The target is the PhnB protein from Dysgonomonas.

Target sequence: MLVKAYITFDGQAEEALNFYREVFNGKIENMIRYGDGKGDTLADQLDESTKNRIENARLDFGNNCFNVSDILPGERFIVGNNIHLDIVFFDDKNVKETFDKLAVGAEIIEPLGAKPFSPNYGNLTDRFGINWSIMQMPKRN

Starting nanobody binder, numbered sequentially along its chain: QLQLVESGGGLVQAGGSMRLSCAASRNIETYTMGWHRQAPGKQRELVAKILGGIPLYADSVKGRFTISRDNTKNTVYLQMNSLKVEDTAVYYCAAYFRPDGYTYWGQGTQVTVSS

All structures and binding outcomes here are computed predictions, not experimental measurements.

## Variant 1: R98E

With the starting binder as the template, is R98E predicted to be beneficial, detrimental or neutral?

Neutral. In CDR3, R98 hydrogen-bonds to target Y34, rests against Y34 and E55, forms a salt bridge with E75 and makes a backbone hydrogen bond to N56. Glutamate reverses the charge beside acidic residues, but the variant cannot be placed reliably on the target, so contacts do not explain the tolerance. The template keeps R98.

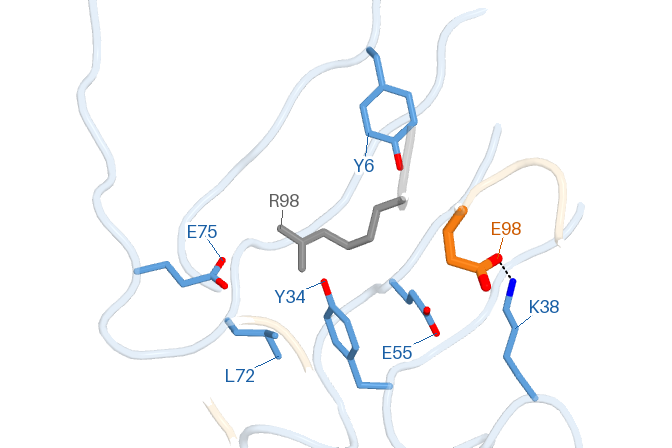
R98E, with the old side chain in gray, the new one in orange and target residues including Y34, E55 and E75 in blue. These views use one predicted model apiece and draw its polar contacts as dashes; the description keeps to bonds found in a majority of the models.

## Variant 2: R98S

How would you characterise the effect of R98S on binding?

Predicted binding is essentially unaltered. The short serine gives up the arginine's interactions and only grazes target Y6 and E55, suggesting that the long, charged side chain brings little net benefit here. The template is unchanged.

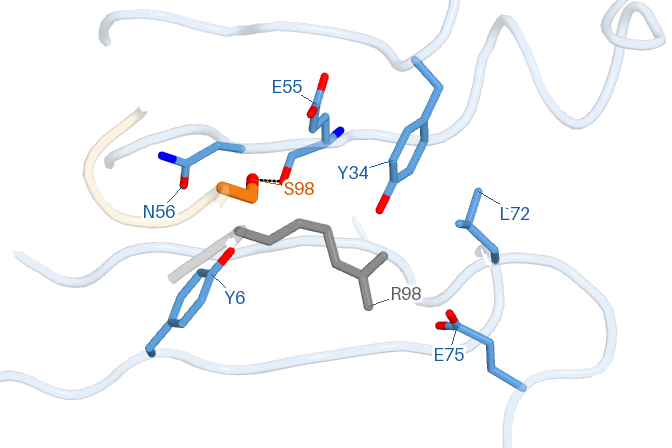
R98S among target Y6, Y34, E55, N56 and E75.

## Variant 3: R98Q

What impact does R98Q have on binding strength?

Computed strength is about the same. Glutamine lies against target E55 and hydrogen-bonds to it, but lacks the salt bridge to E75. Position 98 appears to accept quite different polar side chains, and arginine stays.

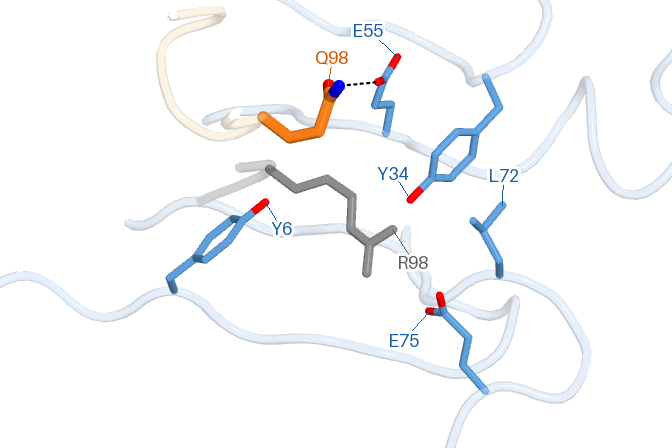
R98Q near target Y34, E55 and E75.

## Variant 4: L56T

Would L56T disrupt binding?

Yes, binding is predicted to weaken. Binder L56, in CDR2, nestles against target L42, Q45 and L46. Threonine is smaller and more polar, so it probably covers this largely hydrophobic patch less well, although the variant's placement is uncertain. The template keeps L56.

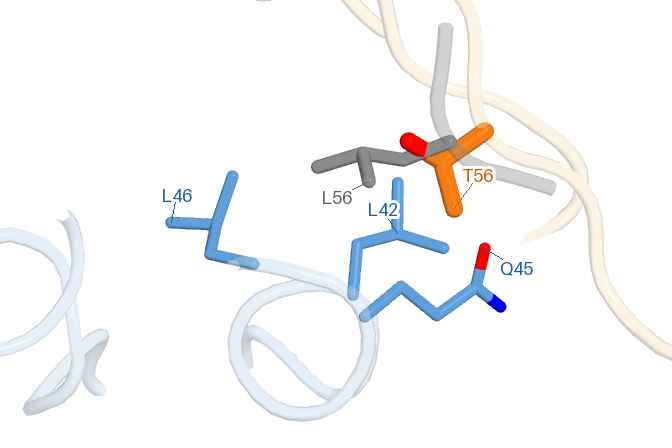
L56T beside target L42, Q45 and L46.

## Variant 5: L56T+R98K

Which label fits L56T+R98K: beneficial, detrimental or neutral?

Detrimental, by prediction. Lysine preserves the positive charge at binder position 98, while threonine again replaces the leucine facing target L42, Q45 and L46. The new contacts cannot be assigned with confidence. Since L56T alone is also unfavourable, it is the likelier cause. Neither mutation is kept.

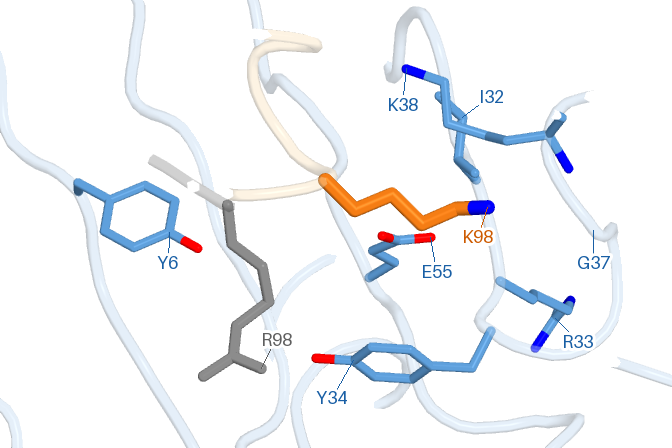
R98K, with the variant laid onto the earlier design's pose, near target Y6, Y34 and E55.

## Variant 6: M33V

What is the effect of M33V on binding?

It is neutral, with little change in modelled binding. Binder M33, in CDR1, has no consistent contact with the target. The variant with the shorter, branched valine has no dependable binding geometry, so there is little to interpret structurally. Methionine stays.

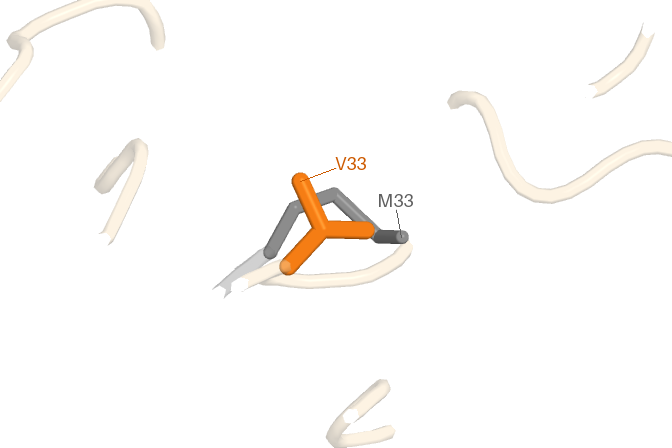
M33V, with no target residue close enough to be drawn.

## Variant 7: P99I

How does binding strength respond to P99I?

Predicted strength increases. Both proline and isoleucine at this CDR3 position sit against target Y6, and the mutation costs binder R98 its packing with target Y34. Isoleucine may fit the aromatic ring better, or removing proline may let the loop relax; the contacts do not settle which. P99I joins the template.

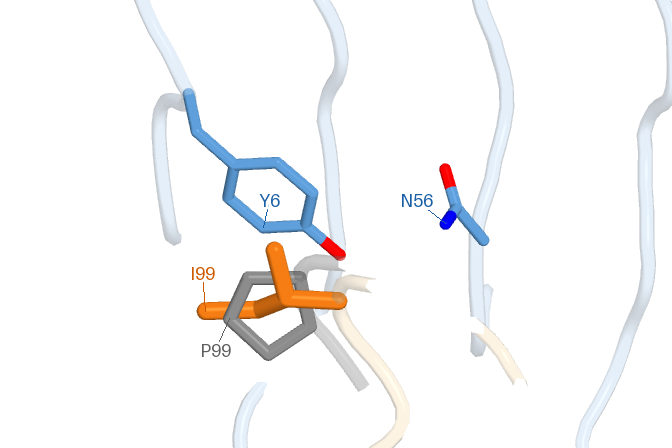
P99I beside target Y6 and N56.

## Variant 8: G101Q

Would G101Q disrupt binding of the template that now carries P99I?

No, predicted binding looks undisturbed. Binder G101, in CDR3, makes no lasting target contact, and glutamine only brushes target I32 and N56. There seems to be room for a side chain, but little for this one to grip. Glycine is retained.

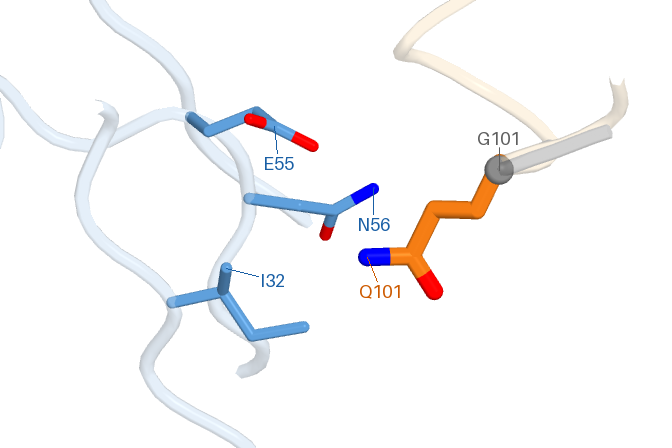
G101Q near target I32, E55 and N56.

## Variant 9: T32D

Is T32D best described as beneficial, detrimental or neutral?

Neutral, as computed. Binder T32, in CDR1, lightly touches target L72, whereas aspartate puts a negative charge near target E55 and E75. Binder K49 and L51 lose their packing with target L42 and L72 respectively, and binder R98 loses its backbone hydrogen bond to target N56. These changes look unfavourable and do not explain the even result. The template keeps T32.

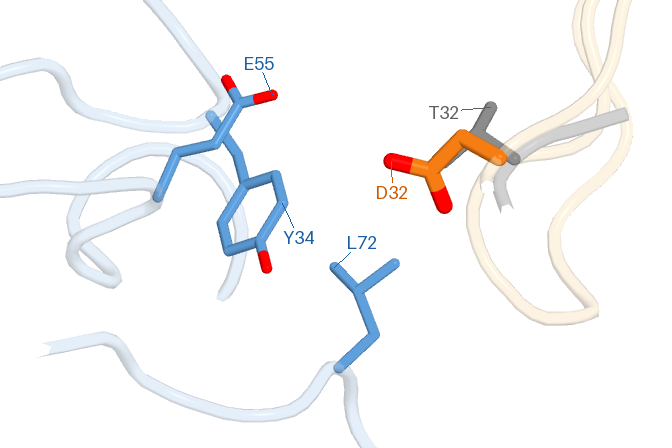
T32D near target Y34, E55 and L72.

## Variant 10: M33V

How would you characterise M33V when it is made alongside I99?

Unfavourable: predicted binding suffers. Neither methionine nor valine holds a contact with the target, so any explanation is indirect, perhaps altered support for the binding loops. A mutation that is neutral on one template need not be so on another. M33 stays.

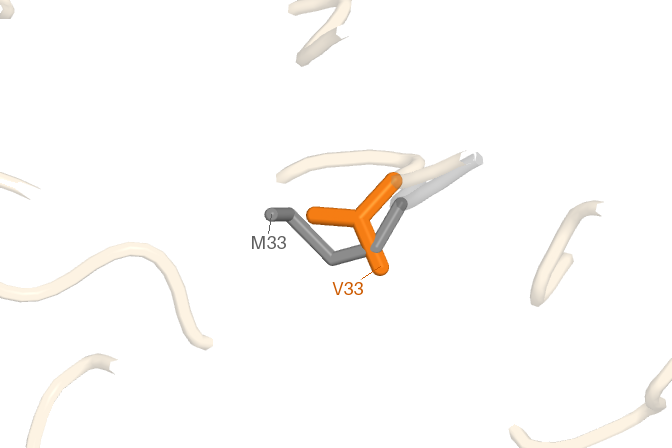
M33V in the binder, with no target residue near enough to show.

## Variant 11: T30R

What does T30R do to binding strength?

Predicted strength increases greatly. Binder T30, in CDR1, has no steady partner, but arginine lies along target E75 and forms a salt bridge with it. Binder L51 also gains packing with target P73, and binder R98 trades its hydrogen bond to target Y34 for one to the backbone of D70. A long, positive side chain plausibly anchors CDR1 to an acidic loop residue that threonine cannot reach. T30R joins the template.

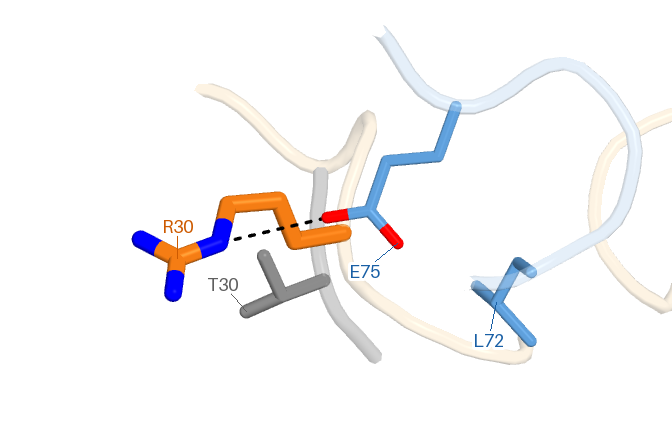
T30R beside target L72 and E75.

## Variant 12: G53S+Y102D

Would G53S+Y102D disrupt binding?

No, the pair is predicted to enhance it. In CDR2, G53 only skims target P73, whereas serine hydrogen-bonds to the P73 backbone through both its own backbone and its side chain. Binder position 102, in CDR3, has no stable target contact as either tyrosine or aspartate. The new bonds offer a plausible explanation, but neither mutation is tested alone, so the gain belongs to the pair. Both enter the template.

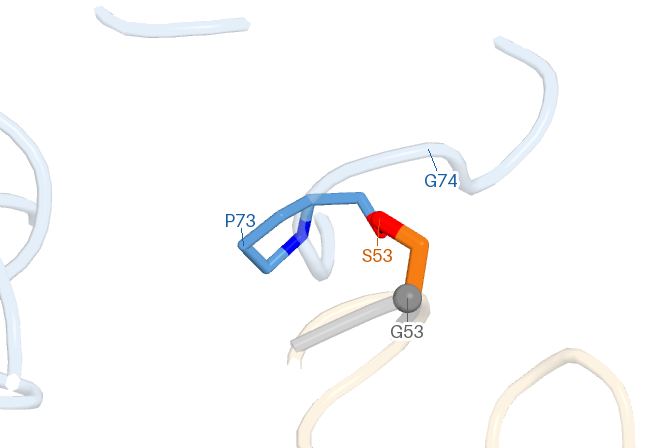
G53S beside target P73 and G74.

## Variant 13: T32D

With R30, S53 and D102 now in the template, is T32D beneficial, detrimental or neutral?

Detrimental, with a large predicted loss. Aspartate again replaces a light touch on target L72 with a like charge near E55. Binder E29 loses its hydrogen bond to the target R76 backbone, and binder R30 and K49 lose packing with target E75 and L42 respectively. Binder R98 gains packing with target L72, and binder I99 a backbone hydrogen bond to target N56.

Repulsion alone cannot explain the drop, because it is also present when T32D is neutral. Perhaps this template depends more on a precisely seated CDR1, which the aspartate disturbs. T32 stays.

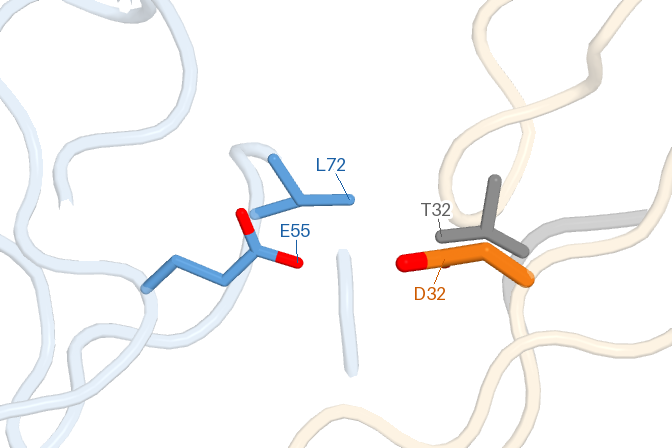
T32D near target E55 and L72.

## Variant 14: L51Y

How would you describe the effect of L51Y on binding?

Unfavourable: modelled binding weakens. Binder L51, in CDR2, fits among target Y34, L46, L72 and P73. Tyrosine keeps L46 and L72, adds A43 and hydrogen-bonds to D40, but leaves Y34 and P73. Binder R30 and R98 gain hydrogen bonds to the target R76 backbone and Y34 respectively, while R98 loses its bond to target S69, and binder R30 and K49 lose packing with target E75 and L42. The bulky ring probably fits this hydrophobic site less well and shifts its neighbours. Leucine is retained.

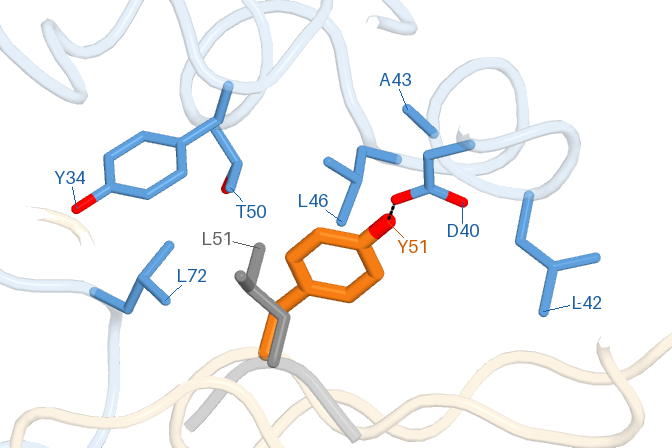
L51Y among target Y34, D40, A43, L46 and L72.

## Variant 15: L51D+S53Y

What is the impact of L51D+S53Y on binding strength?

Predicted strength decreases sharply. Of the leucine's target partners, aspartate retains only L72. Tyrosine rests on target G74 but gives up the serine's hydrogen bonds to P73. Binder Y96 gains a hydrogen bond to target E55, and binder R98 regains its packing and hydrogen bond with target Y34 while losing its bond to S69. Binder R30 no longer packs against target E75.

A charge in a hydrophobic site and the lost backbone bonds could both contribute, but their shares cannot be separated. Neither mutation is kept.

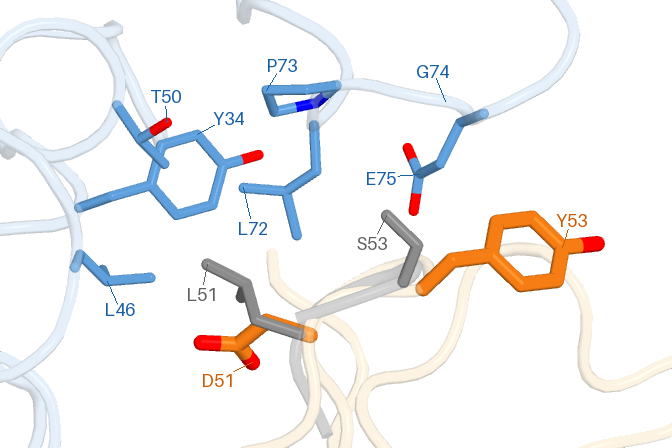
L51D+S53Y among target Y34, L46, L72, P73 and G74.

## What this target wants

The best design carries T30R+G53S+P99I+Y102D. It is predicted to bind far better than the starting nanobody, and its interface is modelled with confidence.

Final sequence: QLQLVESGGGLVQAGGSMRLSCAASRNIERYTMGWHRQAPGKQRELVAKILGSIPLYADSVKGRFTISRDNTKNTVYLQMNSLKVEDTAVYYCAAYFRIDGDTYWGQGTQVTVSS

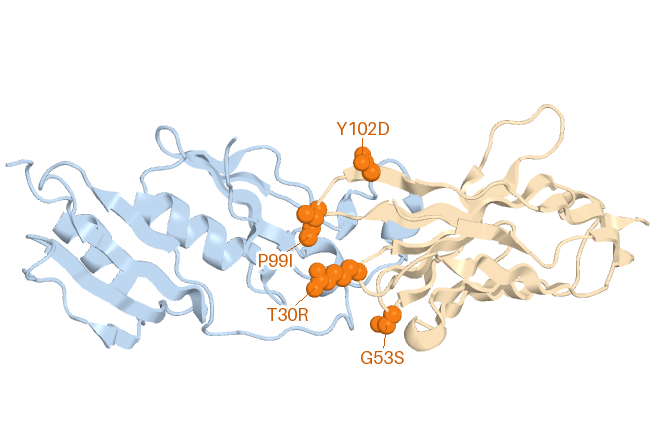
The whole final complex, with the target in pale blue, the binder in pale orange and the side chains that differ from the start as orange spheres.

The predictions favour aliphatic side chains in CDR2. Binder L51 covers target Y34, L46, L72 and P73, while binder L56 covers target L42, Q45 and L46. In CDR3, isoleucine at 99 is preferred to proline against target Y6.

Around this hydrophobic centre, they favour complementary charge, notably arginine at binder position 30 opposite target E75. Binder E29 and K49 also form salt bridges, with target R76 and D40, though no variant tests them. A small polar serine at binder position 53 engages the target P73 backbone and is favoured together with Y102D. Binder position 98, despite its contacts, tolerates glutamate, serine and glutamine in the starting design.

The predictions argue against threonine at binder position 56, tyrosine at 51 and the pair L51D+S53Y. They also discourage aspartate at 32, close to target E55, and valine at 33, both of which look harmless on an earlier template but are costly on an improved one.